The surface this binder covers lies on small ribosomal subunit protein bS20, across two helices and a short loop. One helix offers small alanines and a serine among lysines and a glutamate, while the other is rich in positive charge. The binder is a nanobody, numbered sequentially along its chain rather than by an antibody scheme. Nothing here was measured: every structure and outcome is a computed prediction.

The target: MATHRSAEKRDRQNKKRRARNAAVKSQTKTEIKKVLAAVESKDGESSERALKAAVRVIKKAASKGVYHKNNASRKVSRLTRKVAALKKA

The starting binder, our first running best: QVQLVETGGGLVQAGGSLRLSCVASGGTFDVFLMGWFRQAPGKERDFVAGILLNDGTTYYQDSVKGRFTISRDNAKNTVYLQMNSLKPEDTAVYYCKALSLDEYDPTGYYSVWGRGTLVTVSS

Co-folded model of the target and the binder:
């Protein structure tokens, strides 16, 4: 009886955690899309603003354990290079 | 694989209006940005306008702000370019472009172009 209720509590908490992680991943994807769109529009100022917002969200997601820190650093590095390439063009 | 078909081009007098349409078909699930570019004779293909499909955020080249409006109908996988107050310098082939997220690199994308539609603005 107690073991049954403990398993049900863990299941509810796991579902809650998965939903939060999915929301954080979705927000991260949205901010990345904004960087890519700004770069595509050739607007350097919009690209830098979008990059700052995306970096903030990616780093926050890593601190919540949604992404490993190495994965988050790779995302930040790749986006930063795309914005930097726009400024050289 | 995404395919794009542009319609709505034609000949119009200066000061007139045209509405371009771009219909996306095929594997459109991962398309996140659609937009318009144009290529005038002897020039490079230039960005005109773009729209993020998830939240409707728009982007415009400065020379078209206030005259052109990009909009979307996600149910029809279609974007529109309403072109008002047309000038002879707007004469170009207008191309639709779609960006899809890369399956393996969440910061990467690939793109597809339409065939283009000619807009001619006469004096």

The first variant combines F32I and L33R in CDR1 with D105F in CDR3. Phe32 rests on the target's Lys33 and Leu36, Leu33 on its Ala37 and Glu40, and Asp105 forms a salt bridge with its Arg78. Compared with the running best, the trio produces far looser predicted binding. No reliable pose emerges, so the loss can't be traced to any one mutation.

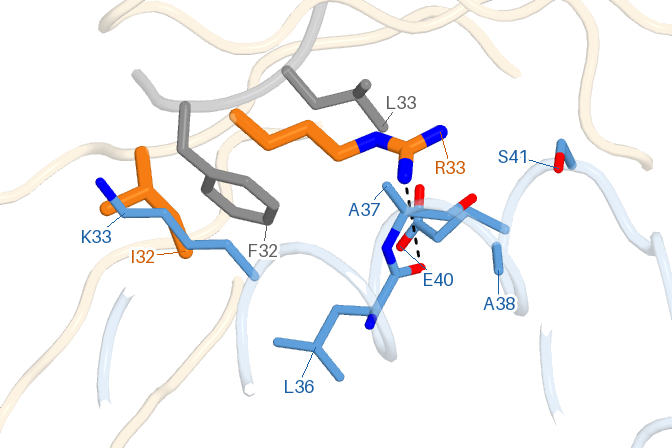
L33R and F32I near the target's Lys33, Leu36, Ala37 and Glu40, with old side chains gray, new ones orange and target residues blue. In every panel, a dashed line is a polar contact in that particular model; the text counts only contacts that most of the models share.

V31I enlarges a CDR1 valine that has no lasting contact with the target. Following this mutation, the binder is expected to bind about as tightly as before. Isoleucine finds no partner either, which probably explains the indifference.

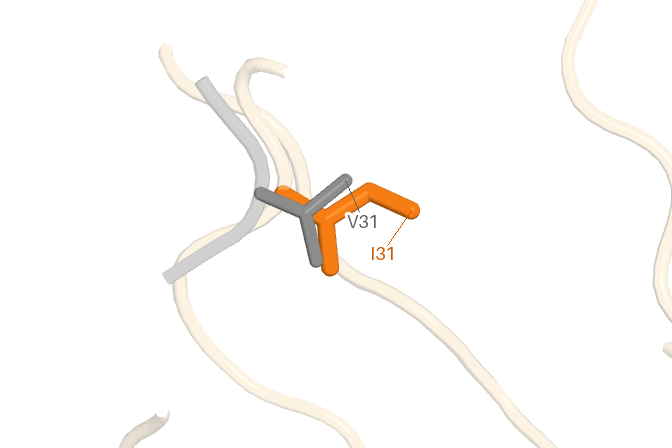
V31I, with no target residue near enough to draw.

L99I, L101I and Y109F all fall in CDR3. Leu99 lies against the target's Glu40 and Leu101 against its Lys33, while Tyr109 touches its Leu36 and hydrogen-bonds to Glu40. In the prediction, this variant badly underperforms the running best. The substitutions look conservative, yet they leave no trustworthy pose from which to read a cause.

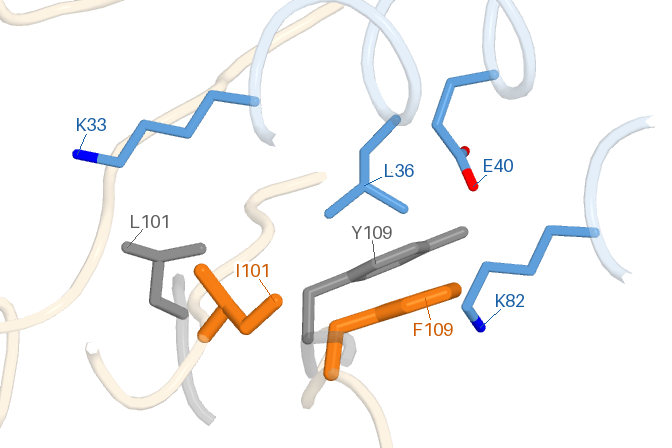
Y109F and L101I beside the target's Lys33, Leu36 and Glu40.

P106D, Y109A and Y110V also alter CDR3. Pro106 grazes the target's Ile32 and Lys75, Tyr109 contacts its Leu36 and Glu40, and Tyr110 has no steady partner. Together they produce tighter predicted binding, and this variant becomes the running best.

Asp106 forms a salt bridge with the target's Lys75, Ala109 only brushes Leu36, and Val110 stays clear. The binder's Leu52 and Thr107 let go of the target's Lys33 and Ile32, respectively. An acid facing a basic helix is a plausible source of the gain, though the three mutations share the credit.

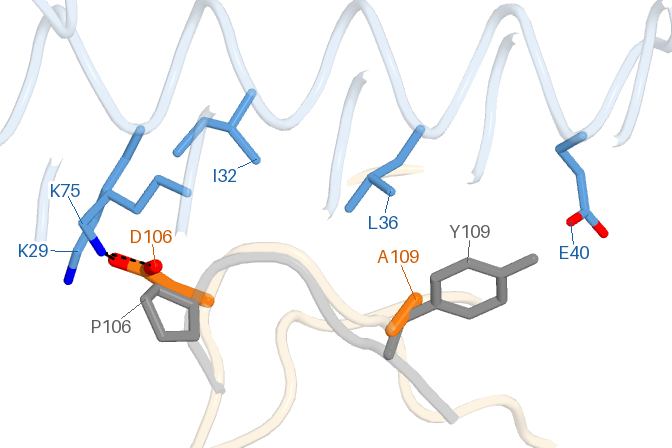
P106D and Y109A with the target's Ile32, Leu36, Glu40 and Lys75.

Next come L33M, D105H and T107H. Leu33 sits on the target's Ala37 and Glu40, Asp105 pairs with its Arg78, and Thr107 nestles against its Lys75 and Leu79. With these changes, the binder is expected to hold far less tightly.

Met33 keeps leucine's contacts, but His105 scarcely reaches Arg78, and His107 gives up Leu79 while gaining Ile32 and a hydrogen bond to Lys75. The binder's Tyr59 loses the target's Ala38. New salt bridges, from Glu103 to the target's Lys29 and Asp106 to its Arg74, don't compensate, perhaps because the histidines shift the loop.

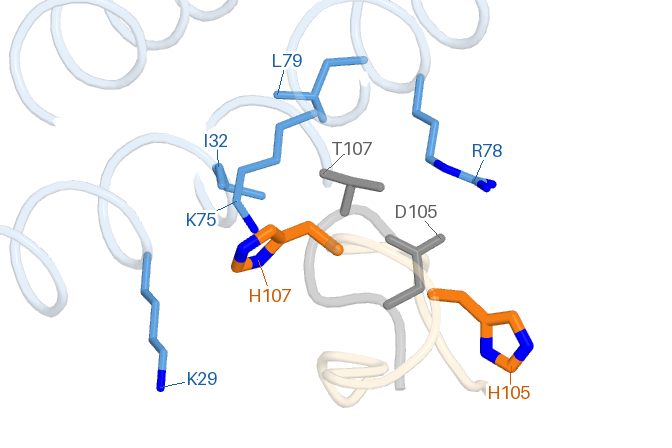
T107H and D105H near the target's Ile32, Lys75, Arg78 and Leu79.

L33A trims the leucine that covers the target's Ala37 and Glu40. The modelled binder performs much like the running best. Alanine makes no steady contact, and the binder's Phe37 and Lys97 stop packing against Glu40, so leucine was apparently contributing little.

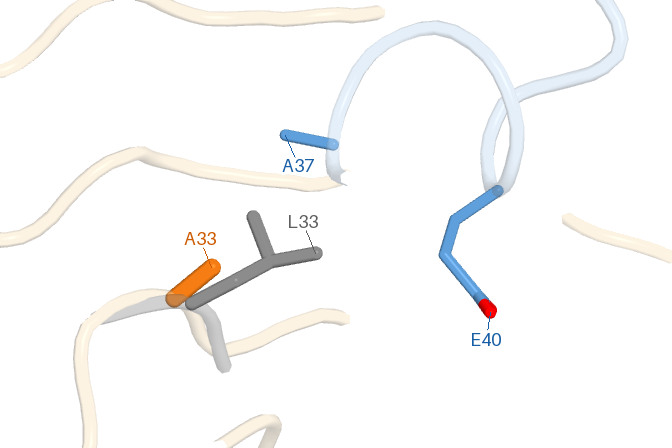
L33A opposite the target's Ala37 and Glu40.

L33Y puts an aromatic ring in place of that same leucine over the target's Ala37 and Glu40. It produces tighter predicted binding and is carried forward in the new running best. Tyr33 keeps both contacts and hydrogen-bonds to the target's Ser41, while the binder's Phe47 gains the target's Lys42 and Leu52 gains its Lys34. Tyrosine seems to supply what leucine and alanine can't: a broad face to cover a small residue, plus a polar tip.

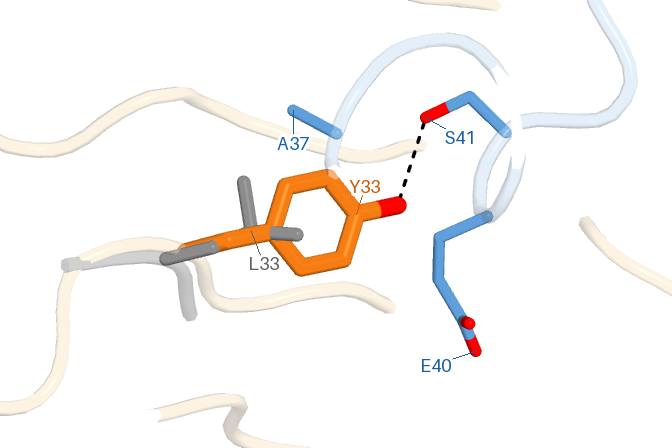
L33Y with the target's Ala37, Glu40 and Ser41.

Y33F, Y59R and D106N arrive together. Tyr33 bonds to the target's Ser41, Tyr59 in CDR2 spreads over its Ala37, Ala38, Ser41 and Asp43, and Asp106 pairs with its Lys75. Following these mutations, the binder is predicted to bind less tightly.

Phe33 still packs but has no hydroxyl for Ser41, Asn106 loses the salt bridge, and the binder's Phe47 leaves Lys42. Arg59 gains a salt bridge to the target's Asp43 and a hydrogen bond to its Ser46, yet uncovers both alanines. Any of these losses could matter.

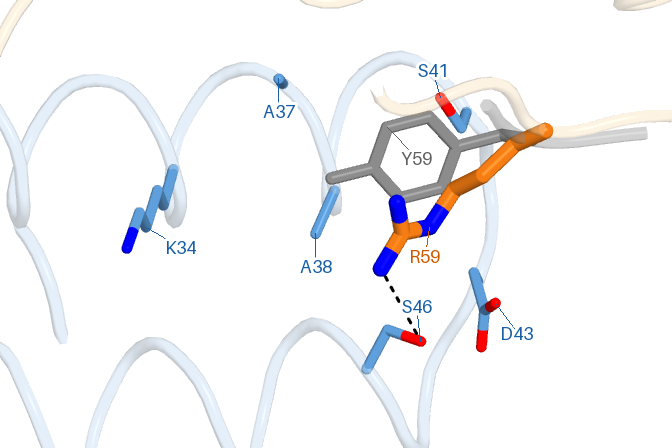
Y59R among the target's Ala37, Ala38, Ser41, Asp43 and Ser46.

Y59M, L99I and D105N replace that broad tyrosine, the leucine on the target's Glu40 and the aspartate paired with its Arg78. By prediction, the variant underperforms the running best. Met59 keeps the target's Ala37 and Ser41 but drops Ala38 and Asp43. Ile99 still meets Glu40, and Asn105 hydrogen-bonds to Arg78. The binder's Leu52 and Leu101 also lose the target's Lys34 and Lys29, so thinner coverage of this helix may be the cost.

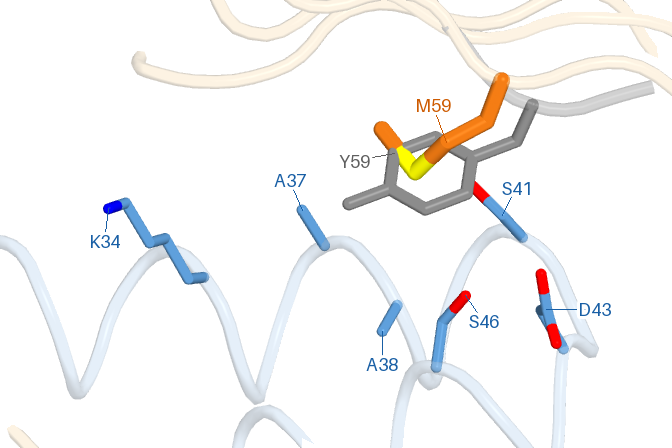
Y59M near the target's Ala37, Ala38, Ser41 and Asp43.

D105N, now alone, removes the charge that pairs with the target's Arg78. It produces roughly equivalent predicted binding. Asparagine still packs against the arginine, and its hydrogen bond seems an adequate substitute. That points to Y59M, L99I or the combination as the previous variant's problem.

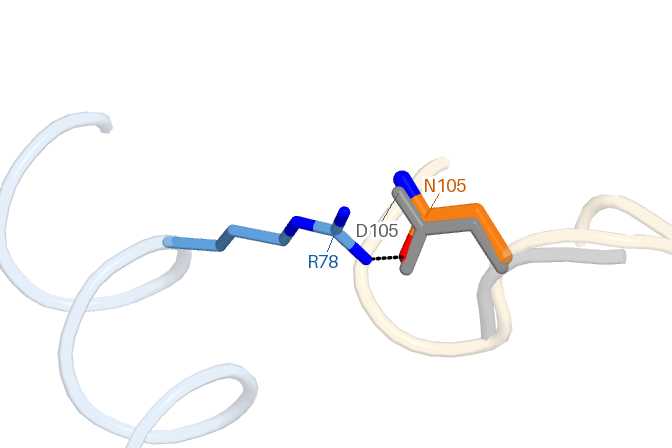
D105N beside the target's Arg78.

G108S adds a side chain to a CDR3 glycine that only skims the target's Leu36 and Lys82. Afterward, the binder is expected to bind as tightly as the running best. Serine skims the same residues, apparently fitting without adding anything.

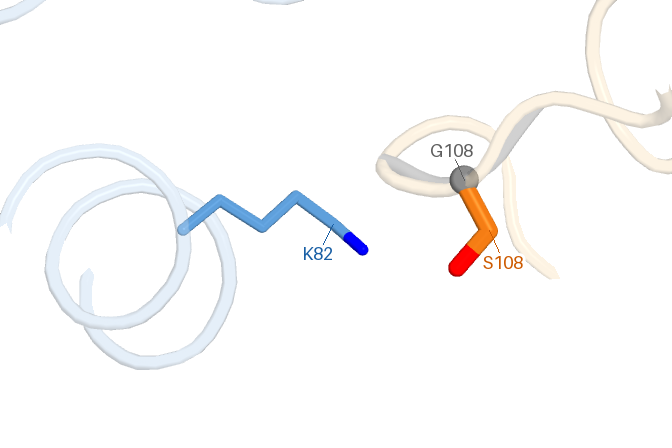
G108S near the target's Lys82.

G50T changes a CDR2 glycine in glancing contact with the target's Ser41. The modelled variant falls far short of the running best. Threonine itself hardly touches Ser41, but the binder's Tyr33 loses its hydrogen bond there, and its Phe37 and Phe47 lose the target's Glu40 and Lys42. The glycine probably leaves room its neighbors need, so a residue can matter with almost no contact of its own.

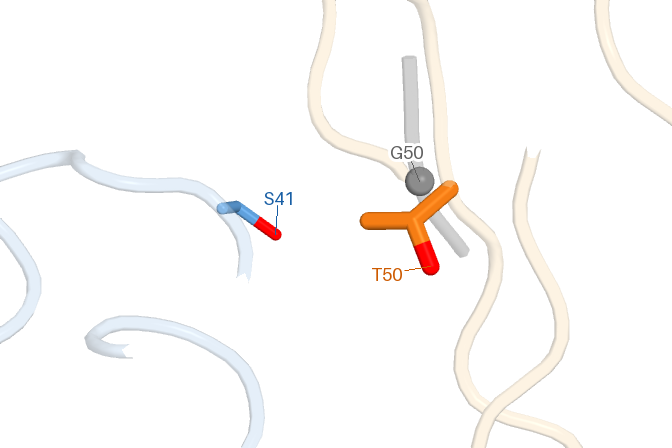
G50T next to the target's Ser41.

Y59L, T107Y and A109S span two loops. Tyr59 covers the target's Ala37, Ala38, Ser41 and Asp43, Thr107 touches its Lys75 and Leu79, and Ala109 brushes its Leu36. The set produces far looser predicted binding.

Leu59 retains only Ser41, Tyr107 trades Leu79 for the target's Arg74, and the binder's Leu52 loses Lys34. Ser109 behaves much like alanine. Lost coverage at position 59 and excess bulk at 107 are both plausible causes.

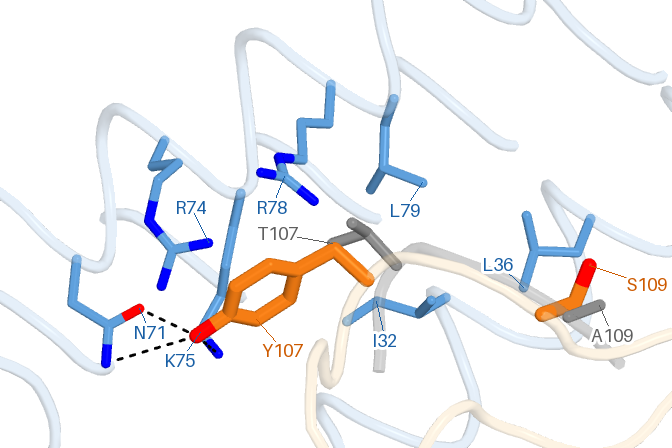
T107Y and A109S with the target's Leu36, Arg74, Lys75 and Leu79.

L101I reshapes the leucine lying against the target's Lys29 and Lys33. Following it, predicted binding stays about the same. Isoleucine keeps only Lys33, suggesting that the Lys29 contact is dispensable.

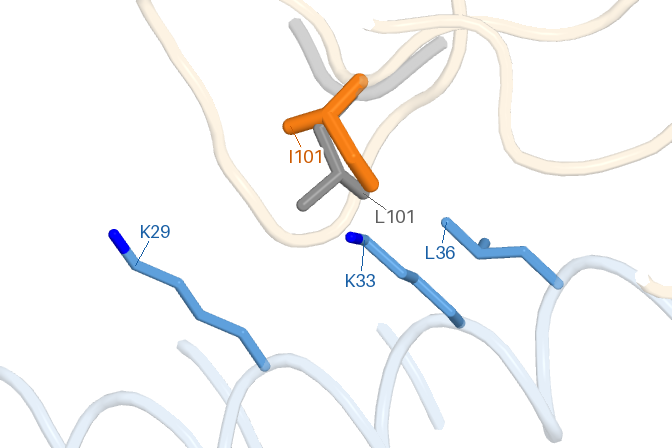
L101I near the target's Lys29, Lys33 and Leu36.

E103P replaces a CDR3 glutamate with no steady target contact. The computed variant performs like the running best. Proline makes no contact either, and the loop seems to tolerate its rigidity.

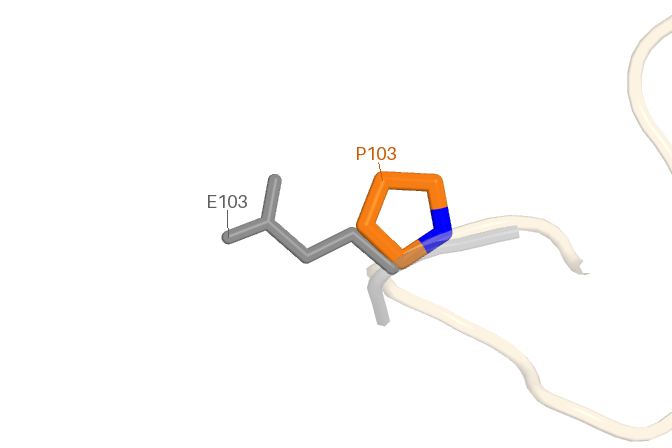
E103P, with no target residue within drawing range.

L52I alters the CDR2 leucine resting on the target's Lys34 and Ala37. It produces essentially equivalent predicted binding. Both contacts survive, so either hydrophobic shape appears to serve.

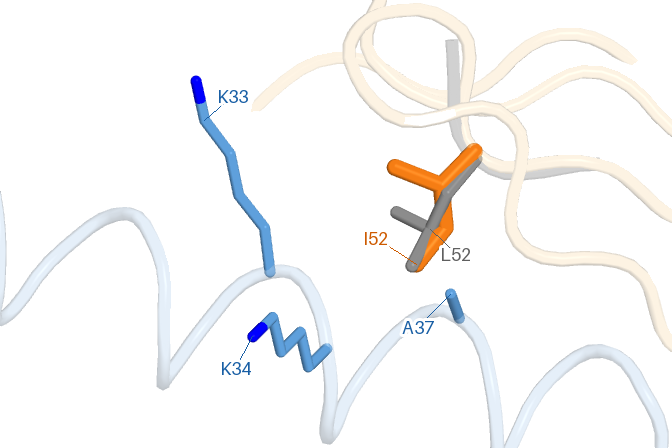
L52I with the target's Lys33, Lys34 and Ala37.

A109E places an acid where alanine just reaches the target's Leu36. With it, the binder is expected to bind about as tightly as before. Glu109 forms a salt bridge with the target's Lys82 but also sits near its negative Glu40, and attraction and repulsion may cancel.

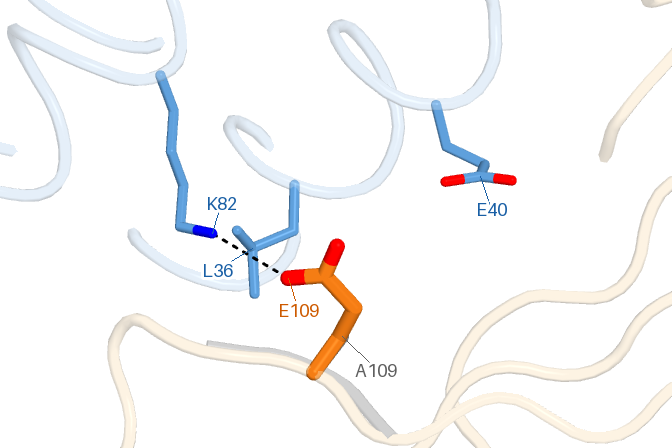
A109E with the target's Leu36, Glu40 and Lys82.

G108E moves the acid one position earlier, to the glycine skimming the target's Leu36 and Lys82. In the prediction, it matches the running best. Glu108 pairs with Lys82, while the binder's Asp105 stops packing against the target's Arg78. This may be an even trade, or the new salt bridge may simply be worth little.

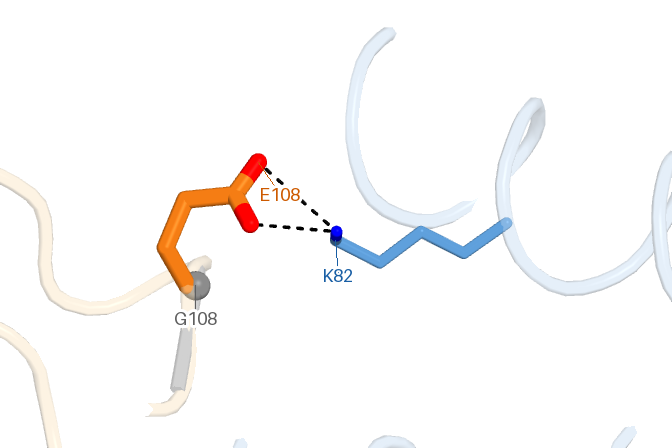
G108E beside the target's Lys82.

Y33H, T107Y and G108W change the tyrosine bonded to the target's Ser41, the threonine on its Lys75 and Leu79, and the glycine near its Leu36 and Lys82. They produce far looser predicted binding.

His33 keeps Ala37 and Glu40 but loses the hydrogen bond. Tyr107 leaves its old partners and barely reaches the target's Arg78, where Trp108 now packs and Asp105 no longer does. The binder's Phe47 shifts from Lys42 to Glu40, and Leu52 loses Lys34. The large rings may force a different pose, though no single mutation is isolated.

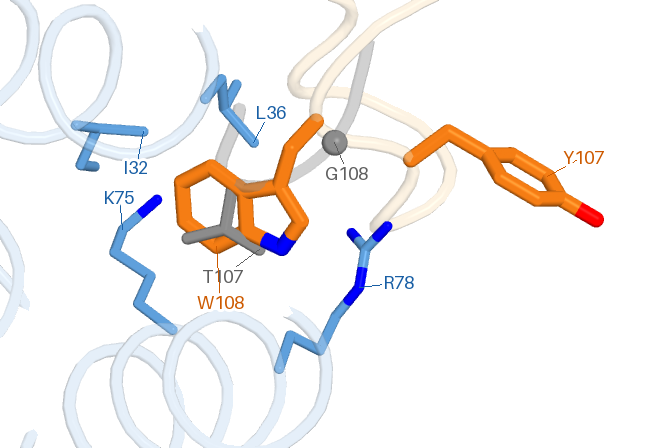
T107Y and G108W with the target's Ile32, Leu36, Lys75 and Arg78, the old binder laid onto the new pose.

The best design overall carries L33Y, P106D, Y109A and Y110V. It is predicted to bind far better than the start, with a confidently modelled interface.

Its sequence: QVQLVETGGGLVQAGGSLRLSCVASGGTFDVFYMGWFRQAPGKERDFVAGILLNDGTTYYQDSVKGRFTISRDNAKNTVYLQMNSLKPEDTAVYYCKALSLDEYDDTGAVSVWGRGTLVTVSS

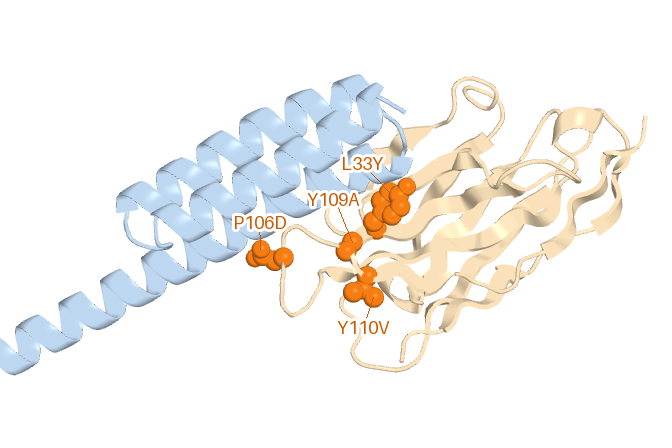
The final complex, with the target pale blue, the binder pale orange and side chains that differ from the start as orange spheres.

So what does this target want? Over its Ala37 to Asp43 stretch, the predictions favor broad aromatic coverage: the binder's Tyr33 bonding to Ser41, Tyr59 alongside, and Gly50 leaving room. The binder's Phe32, Phe37, Phe47 and Leu99 add packing, its Lys97 pairs with the target's Glu40, and either leucine or isoleucine serves at binder positions 52 and 101.

Against the basic helix, the predictions favor compact polar side chains on the binder: aspartate or asparagine at 105 for the target's Arg78, aspartate at 106 for Lys75, and threonine at 107 against Lys75 and Leu79. Extra acids facing Lys82 bring no predicted gain. The clearest thing to avoid is threonine at binder position 50. Replacing Tyr59 or putting a ring at 107 also looks unfavorable, although those changes were only tried alongside others.